# Editing a nanobody against an HPr family phosphocarrier protein

The surface that the binder comes to cover combines helices with neighboring loops, and mixes hydrophobic side chains with polar and charged ones. It belongs to an HPr family phosphocarrier protein from Eubacteriales, and the binder is a 118-residue nanobody. All structures and effects on binding described here are computed, and none has been tested experimentally.

Target sequence: MLEFKVLLNMIEDAKKFVSIASKYNMDIIARNPKSIYEVDASSIMGMFSLDLSDPIIITTNNDELGRKFKTEVKKYIVH

Starting binder: QVQLQESGGGLVQAGGSLRLSCAASAATSSIFAMGWYRQAPGKERAAAAAAAVAGGTFAADSVKGRFTISRDNAKNTVYLQMNSLKPEDTAVYYCAAWDLDGDEPKYWGQGTQVTVSS

Predicted starting complex, target first:
């Protein structure tokens, strides 16, 4: 299981992130850090139900594909 | 096709508050999100805050904590509550709206001036 944070505080960035996530055949889960509410990162309606003003947590269930995904979205990654 | 009508701008003292409103025309079923950009004198237009129909919100770091965006889906109206205003918040504030197809705003309002005096 791979976990990292991204900042998507512009609508254009969030839409691009969802487009990238949709290319991967694995579960990619997004949530706000202090929330139990989880959404599918490949779902545009799900992602746009989150507060994207602050960094969000991304979790993948496949380490090999997750590392490829993390590399493709590295410009959004924050610590 | 879609028209955005802004209101609520004006002159205010530093530390004060203003509330901007932007209403979309009745022919607006394709709008996915609405928000504000602002353009200060001599600067490029920059995103300030936005609210998606699905409930999510966006805010630039420069306004986070001071500006609160909200949306009335029944009226297709978005509100920007601006608190603790600073002279650097002086700008023309433009309402913007996105549809699902593009990354950039598709519709723009005419702009409303916000001036924050020292």
């Amino acid at each position: 299981m791979l976990e990292f944070k991204v900042l998507l505080n512009m609508i254009e960035d969030a839409k691009k992130f969802v487009s990238i996530a949709s290319k991967y055949n694995m579960d990619i889960i997004a949530r706000n850090p202090k929330s139990i509410y989880e959404v599918d990162a490949s779902s545009i309606m799900g992602m746009f139900s989150l507060d994207l003003s602050d960094p969000i947590i991304i979790t993948t269930n496949n380490d090999e594909l997750g590392r490829k995904f993390k590399t493709e979205v590295k410009k959004y990654i924050v610590h | 096709q879609v028209q955005l009508q802004e209101s609520g701008g004006g002159l205010v003292q530093a530390g004060g508050s203003l509330r901007l409103s932007c209403a979309a025309s009745a022919a607006t079923s394709s709008i996915f999100a609405m928000g504000w950009y602002r353009q200060a004198p001599g600067k490029e237009r920059a995103a300030a805050a936005a609210a998606a129909v699905a409930g999510g919100t966006f805010a630039a770091d420069s306004v986070k904590g001071r500006f609160t965006i909200s949306r009335d889906n029944a009226k297709n109206t978005v509100y920007l509550q601006m608190n603790s205003l600073k002279p650097e918040d002086t700008a023309v504030y433009y309402c913007a709206a996105w549809d699902l197809d593009g990354d950039e705003p598709k519709y723009w309002g005419q702009g409303t001036q916000v001036t924050v005096s020292s």

Residues are numbered sequentially along each chain, rather than by an antibody scheme. Every edit is in the binder, and each variant is compared with the parent sequence, the best design up to that point. The starting binder has no reliably modeled position on the target.

## Variant 1: G56F, T57N, F58P, D99L

This set of edits is expected to lower affinity for the target. In CDR2, flexible Gly56 becomes bulky, Thr57 becomes an amide and Phe58 becomes a rigid proline, while CDR3 loses the charge of Asp99. Neither binder docks convincingly, so contacts cannot explain the decline. The parent sequence stays.

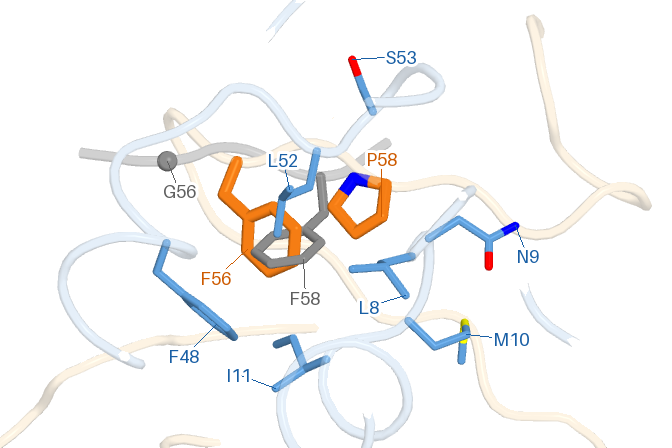
F58P and G56F near target Asn9, Phe48 and Leu52, with old side chains in gray, new ones in orange and target residues in blue. These views use one predicted model apiece and draw its polar contacts as dashes; the text counts only contacts that most of the models share.

## Variant 2: G56K, L100P

Following G56K and L100P, the binder is predicted to bind more weakly. Lysine brings a long, positive side chain to CDR2, and proline restricts the CDR3 backbone. Placement on the target remains uncertain, and both edits are dropped.

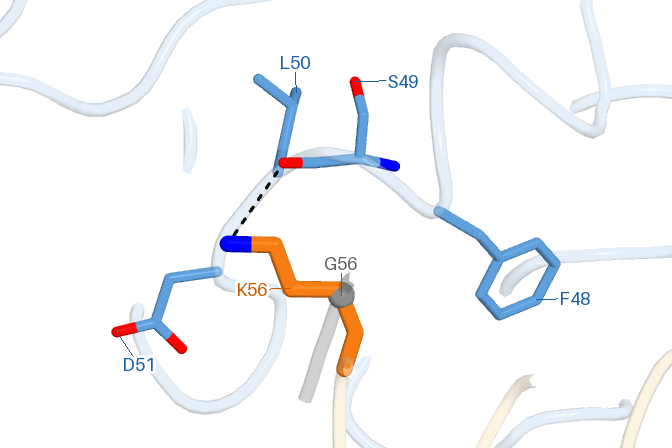
G56K with target Phe48, Ser49, Leu50 and Asp51.

## Variant 3: F58Y, E104R

The F58Y/E104R variant shows poorer predicted binding. It adds a hydroxyl to the ring at binder position 58 and reverses a charge in CDR3. There is no dependable interface in which to judge either edit, and neither is kept.

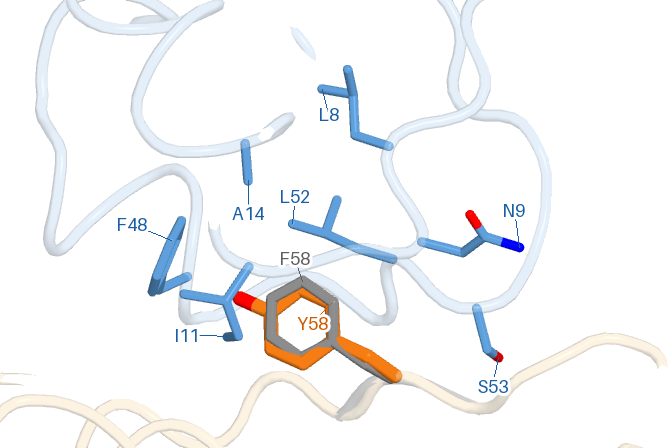
F58Y with target Asn9, Ile11, Phe48 and Leu52.

## Variant 4: F32Y, L100P, D103A, E104R

Together, these edits are expected to reduce affinity. CDR1 gains a hydroxyl, while CDR3 gains a proline and shifts toward positive charge. The models again offer no trustworthy contacts, and the parent sequence is unchanged.

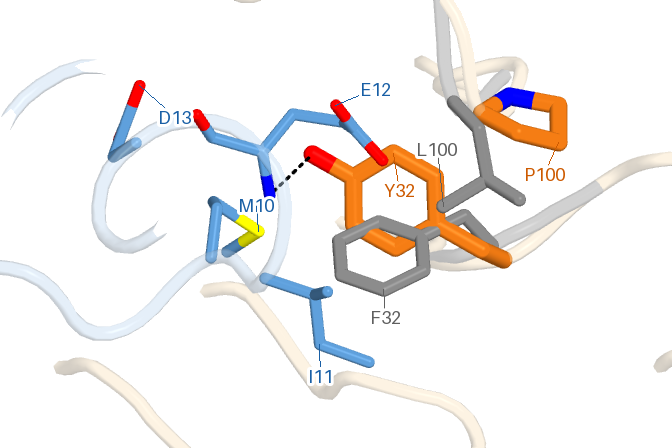
F32Y and L100P near target Met10, Ile11, Glu12 and Asp13, with the parent overlaid on the variant's pose.

## Variant 5: W98F, G102S

Following W98F and G102S, the binder is predicted to bind about as strongly as before. The CDR3 edits shrink an aromatic ring system and replace glycine with a small polar residue. With both binders poorly placed, the tie says little about either position. The edits are not carried forward.

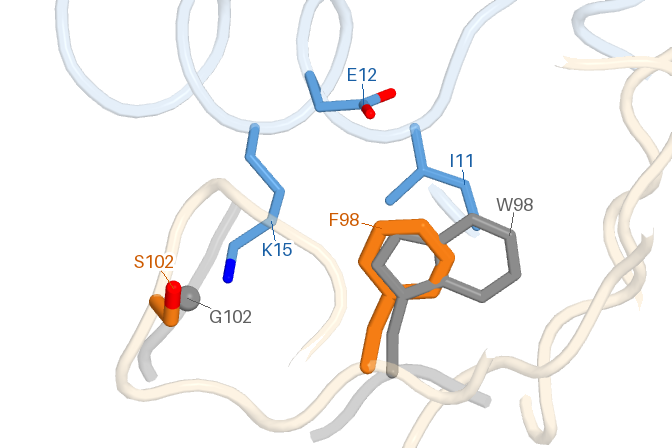
W98F and G102S with target Ile11, Glu12 and Lys15.

## Variant 6: F32L, A52V, G55S, G102V

This variant shows weaker modeled binding. It removes a ring from CDR1 and enlarges small residues in CDR2 and CDR3. No clear binding mode emerges to account for the loss, so the parent sequence stands.

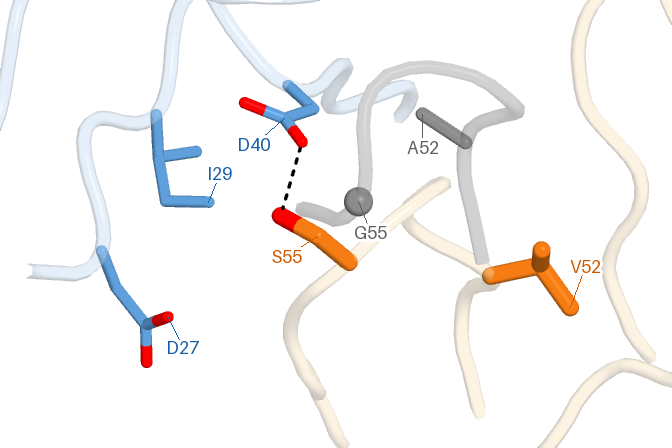
G55S and A52V near target Asp27, Ile29 and Asp40, with the parent overlaid on the variant's pose.

## Variant 7: F32D, G56S

F32D and G56S are expected to lower affinity. A carboxylate replaces the hydrophobic CDR1 ring, and CDR2 gives up some glycine flexibility. The docking is too uncertain to show which matters, and both are discarded.

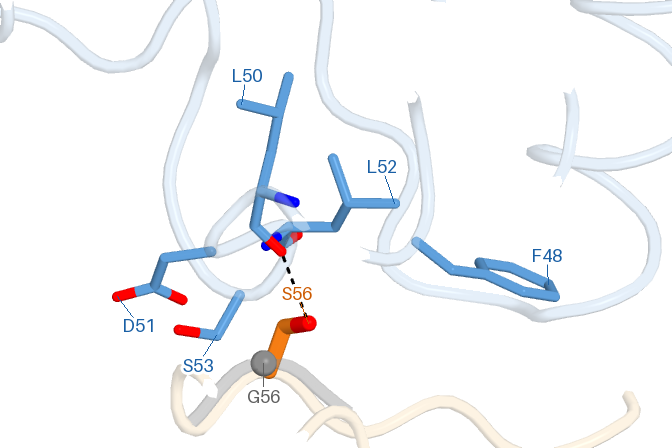
G56S near target Phe48, Leu50, Asp51 and Leu52, with the parent overlaid on the variant's pose.

## Variant 8: A54L, F58Y

With A54L and F58Y, the binder is predicted to hold the target more weakly. CDR2 gains aliphatic bulk at position 54 and keeps a large ring at 58, without finding a defined seat on the target. The parent sequence is retained.

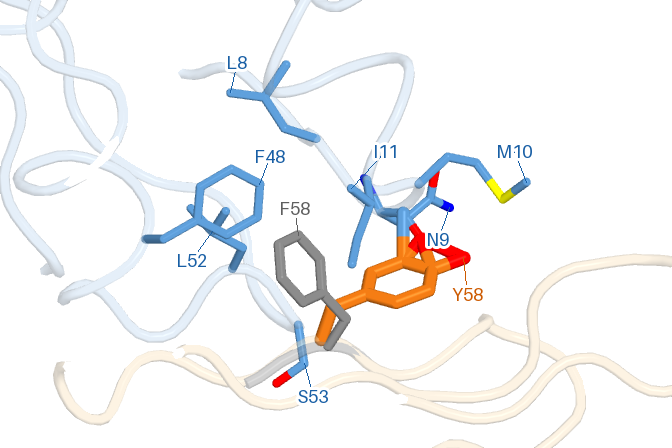
F58Y with target Asn9, Met10, Ile11 and Phe48.

## Variant 9: G55F, D99N, D101E, D103S

This variant shows poorer computed binding. It puts a ring in place of a CDR2 glycine, neutralizes two CDR3 aspartates and lengthens a third to glutamate. The complex is still ill-defined, leaving the cause open, and none of the edits is adopted.

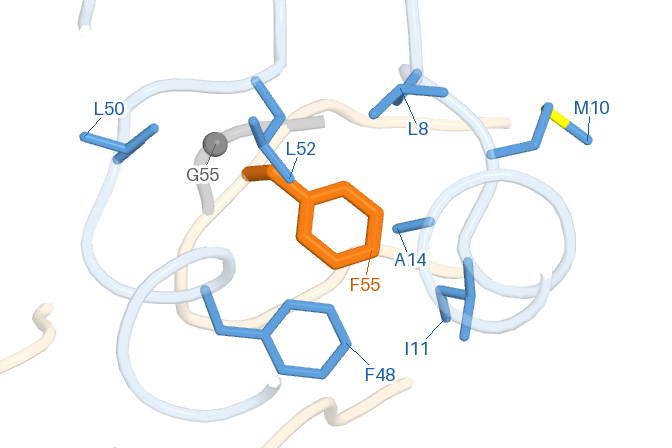
G55F near target Ile11, Phe48, Leu50 and Leu52, with the parent overlaid on the variant's pose.

## Variant 10: A50F, A54Y, F58S, A59H

These CDR2 edits are expected to raise affinity greatly. Where the parent has no settled position, the variant forms a well-defined interface. Binder Phe50 rests against target Met10, Ile11 and Phe48, and binder Tyr54 covers target Ile44, Met45, Phe48 and Ser49. Both rings offer far more surface to this largely hydrophobic patch than alanine can.

The other edits meet the target's loops. Binder Ser58 lies against target Asn9 and Leu52 and hydrogen-bonds to their backbone. Binder His59 bonds through its backbone to target Asn9 and Ser53, and through its side chain to Ser53.

A plausible reading is that CDR2 now has rings facing the hydrophobic patch and polar groups facing the loops, though no edit can be credited alone. This variant becomes the parent sequence.

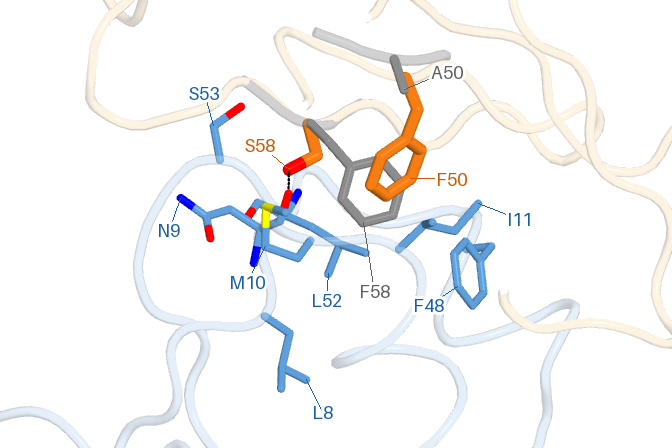
F58S and A50F with target Asn9, Met10, Ile11, Phe48 and Leu52.

## Variant 11: F50L, T57P

Following F50L and T57P, the binder is predicted to bind much more weakly, and its defined placement is lost. In the parent, binder Phe50 contacts target Met10, Ile11 and Phe48, while the backbone of binder Thr57 pairs with that of target Leu50 and Leu52.

Leucine offers less surface than phenylalanine. Proline lacks an amide hydrogen and bends the chain, which could break the backbone pairing. Either may be responsible, and both are rejected.

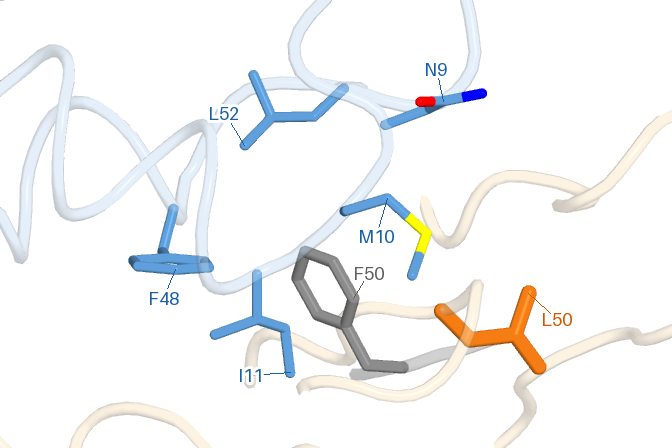
F50L with target Met10, Ile11, Phe48 and Leu52.

## Variant 12: A52Y, G102S

The A52Y/G102S variant shows better predicted binding. Binder Ala52 contacts only target Phe48, whereas Tyr52 also reaches Ile11. In CDR3, Ser102 keeps the backbone hydrogen bond that Gly102 makes to target Lys15.

Other contacts shift as well. Binder His59 settles against target Ser53, and binder Trp98 against target Glu12. Binder Phe32 loses target Ile11 and Ile44, and binder Phe50 loses target Met10. The new ring may fill the hydrophobic patch more effectively, but its effect is not separated from that of the serine. Both edits enter the parent sequence.

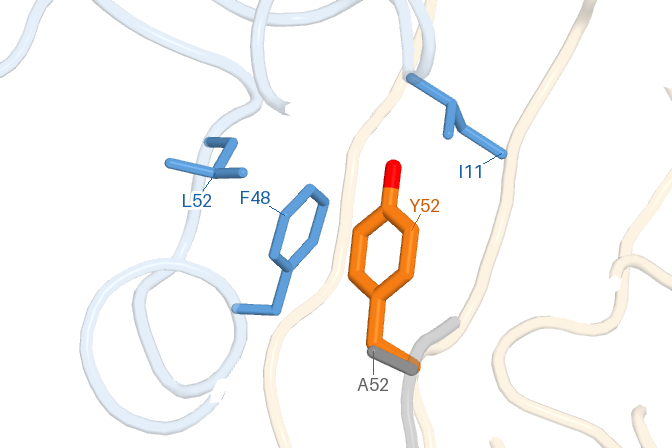
A52Y with target Ile11, Phe48 and Leu52.

## Variant 13: F32L, D101P

F32L and D101P are expected to lower affinity sharply. In the parent, binder Phe32 sits against target Phe48 and binder Asp101 only grazes target Lys15. The variant no longer docks reliably.

Losing the ring may loosen the aromatic cluster around target Phe48. Alternatively, proline may distort CDR3 between residues that hold target Lys15, while removing a complementary charge. The parent sequence stays.

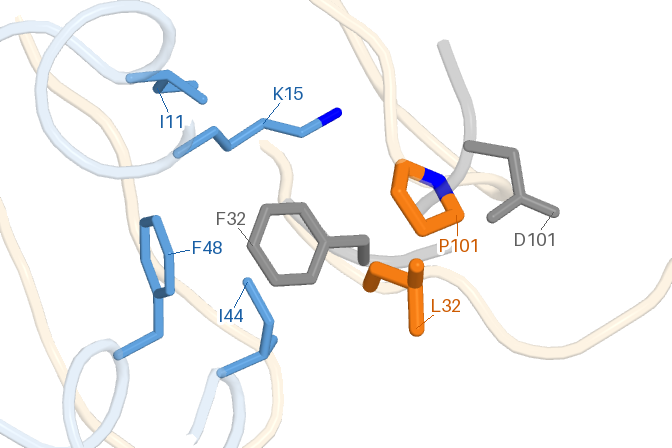
F32L and D101P near target Ile11, Lys15, Ile44 and Phe48, with the variant overlaid on the parent's pose.

## Variant 14: G55R, S102P

After G55R and S102P, predicted binding is far weaker and the binder's position becomes uncertain. Binder Gly55 lightly brushes target Phe48 and Ser49 in the parent, and a long, charged arginine may not fit there. Proline could also displace the backbone through which binder Ser102 bonds to target Lys15. These explanations cannot be told apart, and neither edit is kept.

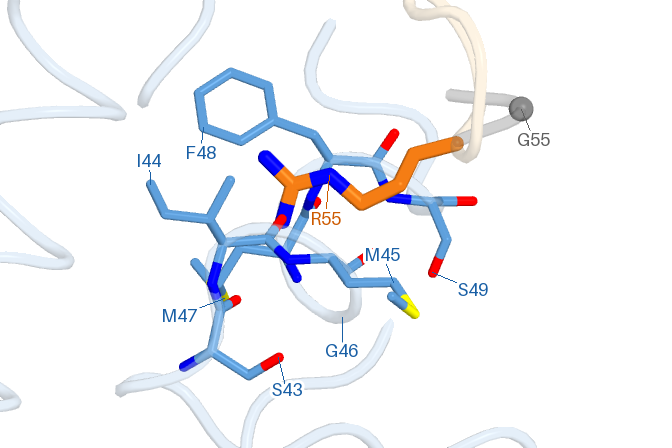
G55R near target Met45, Phe48 and Ser49, with the variant overlaid on the parent's pose.

## Variant 15: T28I, D99S

The T28I/D99S variant shows stronger predicted binding. Binder position 28, in CDR1, makes no persistent target contact as threonine or isoleucine. Position 99, in CDR3, only skims target Lys15 as aspartate or serine.

Elsewhere, binder Leu100 gains contact with target Ile44, and binder Ala47 loses contact with target Met10. The edited residues' own contacts do not explain the gain, which may reflect an adjustment of the loops. Both edits are carried forward.

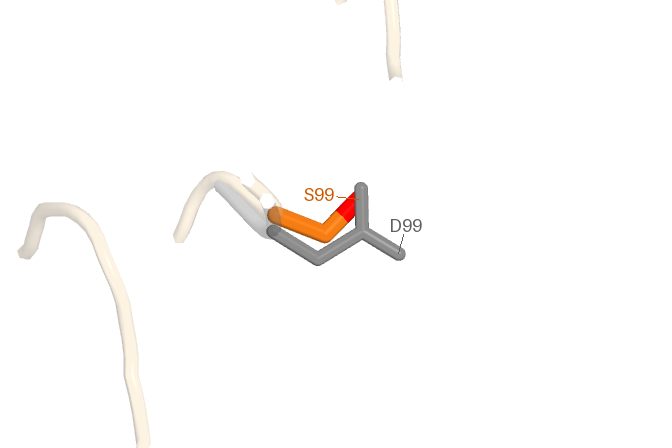
D99S, with no target residue near enough to be drawn.

## Variant 16: Y54M, S58I

Y54M and S58I are expected to cause a large drop in affinity, and the modeled interface is no longer dependable. In the parent, binder Tyr54 spans target Ile44, Met45, Phe48 and Ser49. Flexible methionine may cover that surface less well than a flat ring.

Binder Ser58 nestles against target Asn9 and Leu52 and bonds to the Asn9 backbone. Isoleucine cannot make that side-chain bond and needs more room. Either loss could contribute, and the parent sequence is retained.

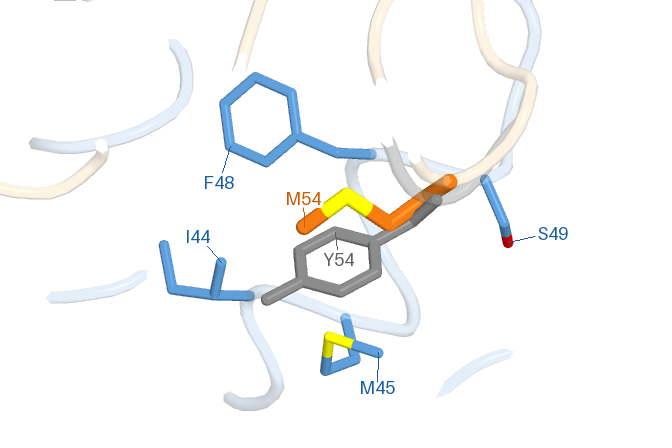
Y54M with target Ile44, Met45, Phe48 and Ser49.

## The resulting design

Variant 15 is the best design overall, with far better predicted binding than the start and a confidently modeled interface. It carries T28I, A50F, A52Y, A54Y, F58S, A59H, D99S and G102S.

Final binder: QVQLQESGGGLVQAGGSLRLSCAASAAISSIFAMGWYRQAPGKERAAAAFAYVYGGTSHADSVKGRFTISRDNAKNTVYLQMNSLKPEDTAVYYCAAWSLDSDEPKYWGQGTQVTVSS

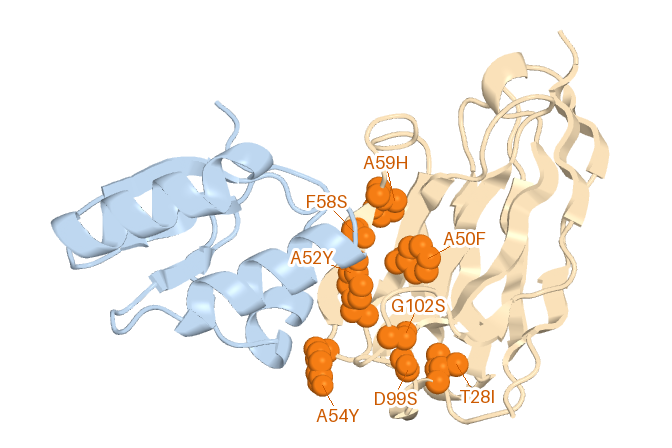
The final complex, with the target in pale blue, the binder in pale orange and side chains that differ from the start as orange spheres.

## What this target wants from a binder

The predictions favor aromatic side chains over the target's hydrophobic patch. Binder Phe32, Tyr52 and Tyr54 surround target Phe48, while binder Phe50, Tyr52 and Trp98 cover target Ile11. Binder Tyr54 extends to target Ile44 and Met45, and binder Leu100 adds aliphatic contact with Ile44.

Beside this patch, the models favor an accessible backbone and polar side chains. Binder Gly56 and Thr57 pair with the target backbone at Phe48, Leu50 and Leu52. Small Ser58 and polar His59 engage target Asn9 and Ser53. In the binder framework, Asp61 bonds to target Asn9, and Lys64 forms a salt bridge with target Asp54. The CDR3 backbone at Leu100 and Ser102 holds target Lys15.

The predictions disfavor replacing the rings at binder positions 32, 50 and 54 with aliphatic side chains, adding bulk at 55 or 58, and placing proline at 57, 101 or 102. Each of these edits comes paired with others, so the cautions are inferences about the individual positions.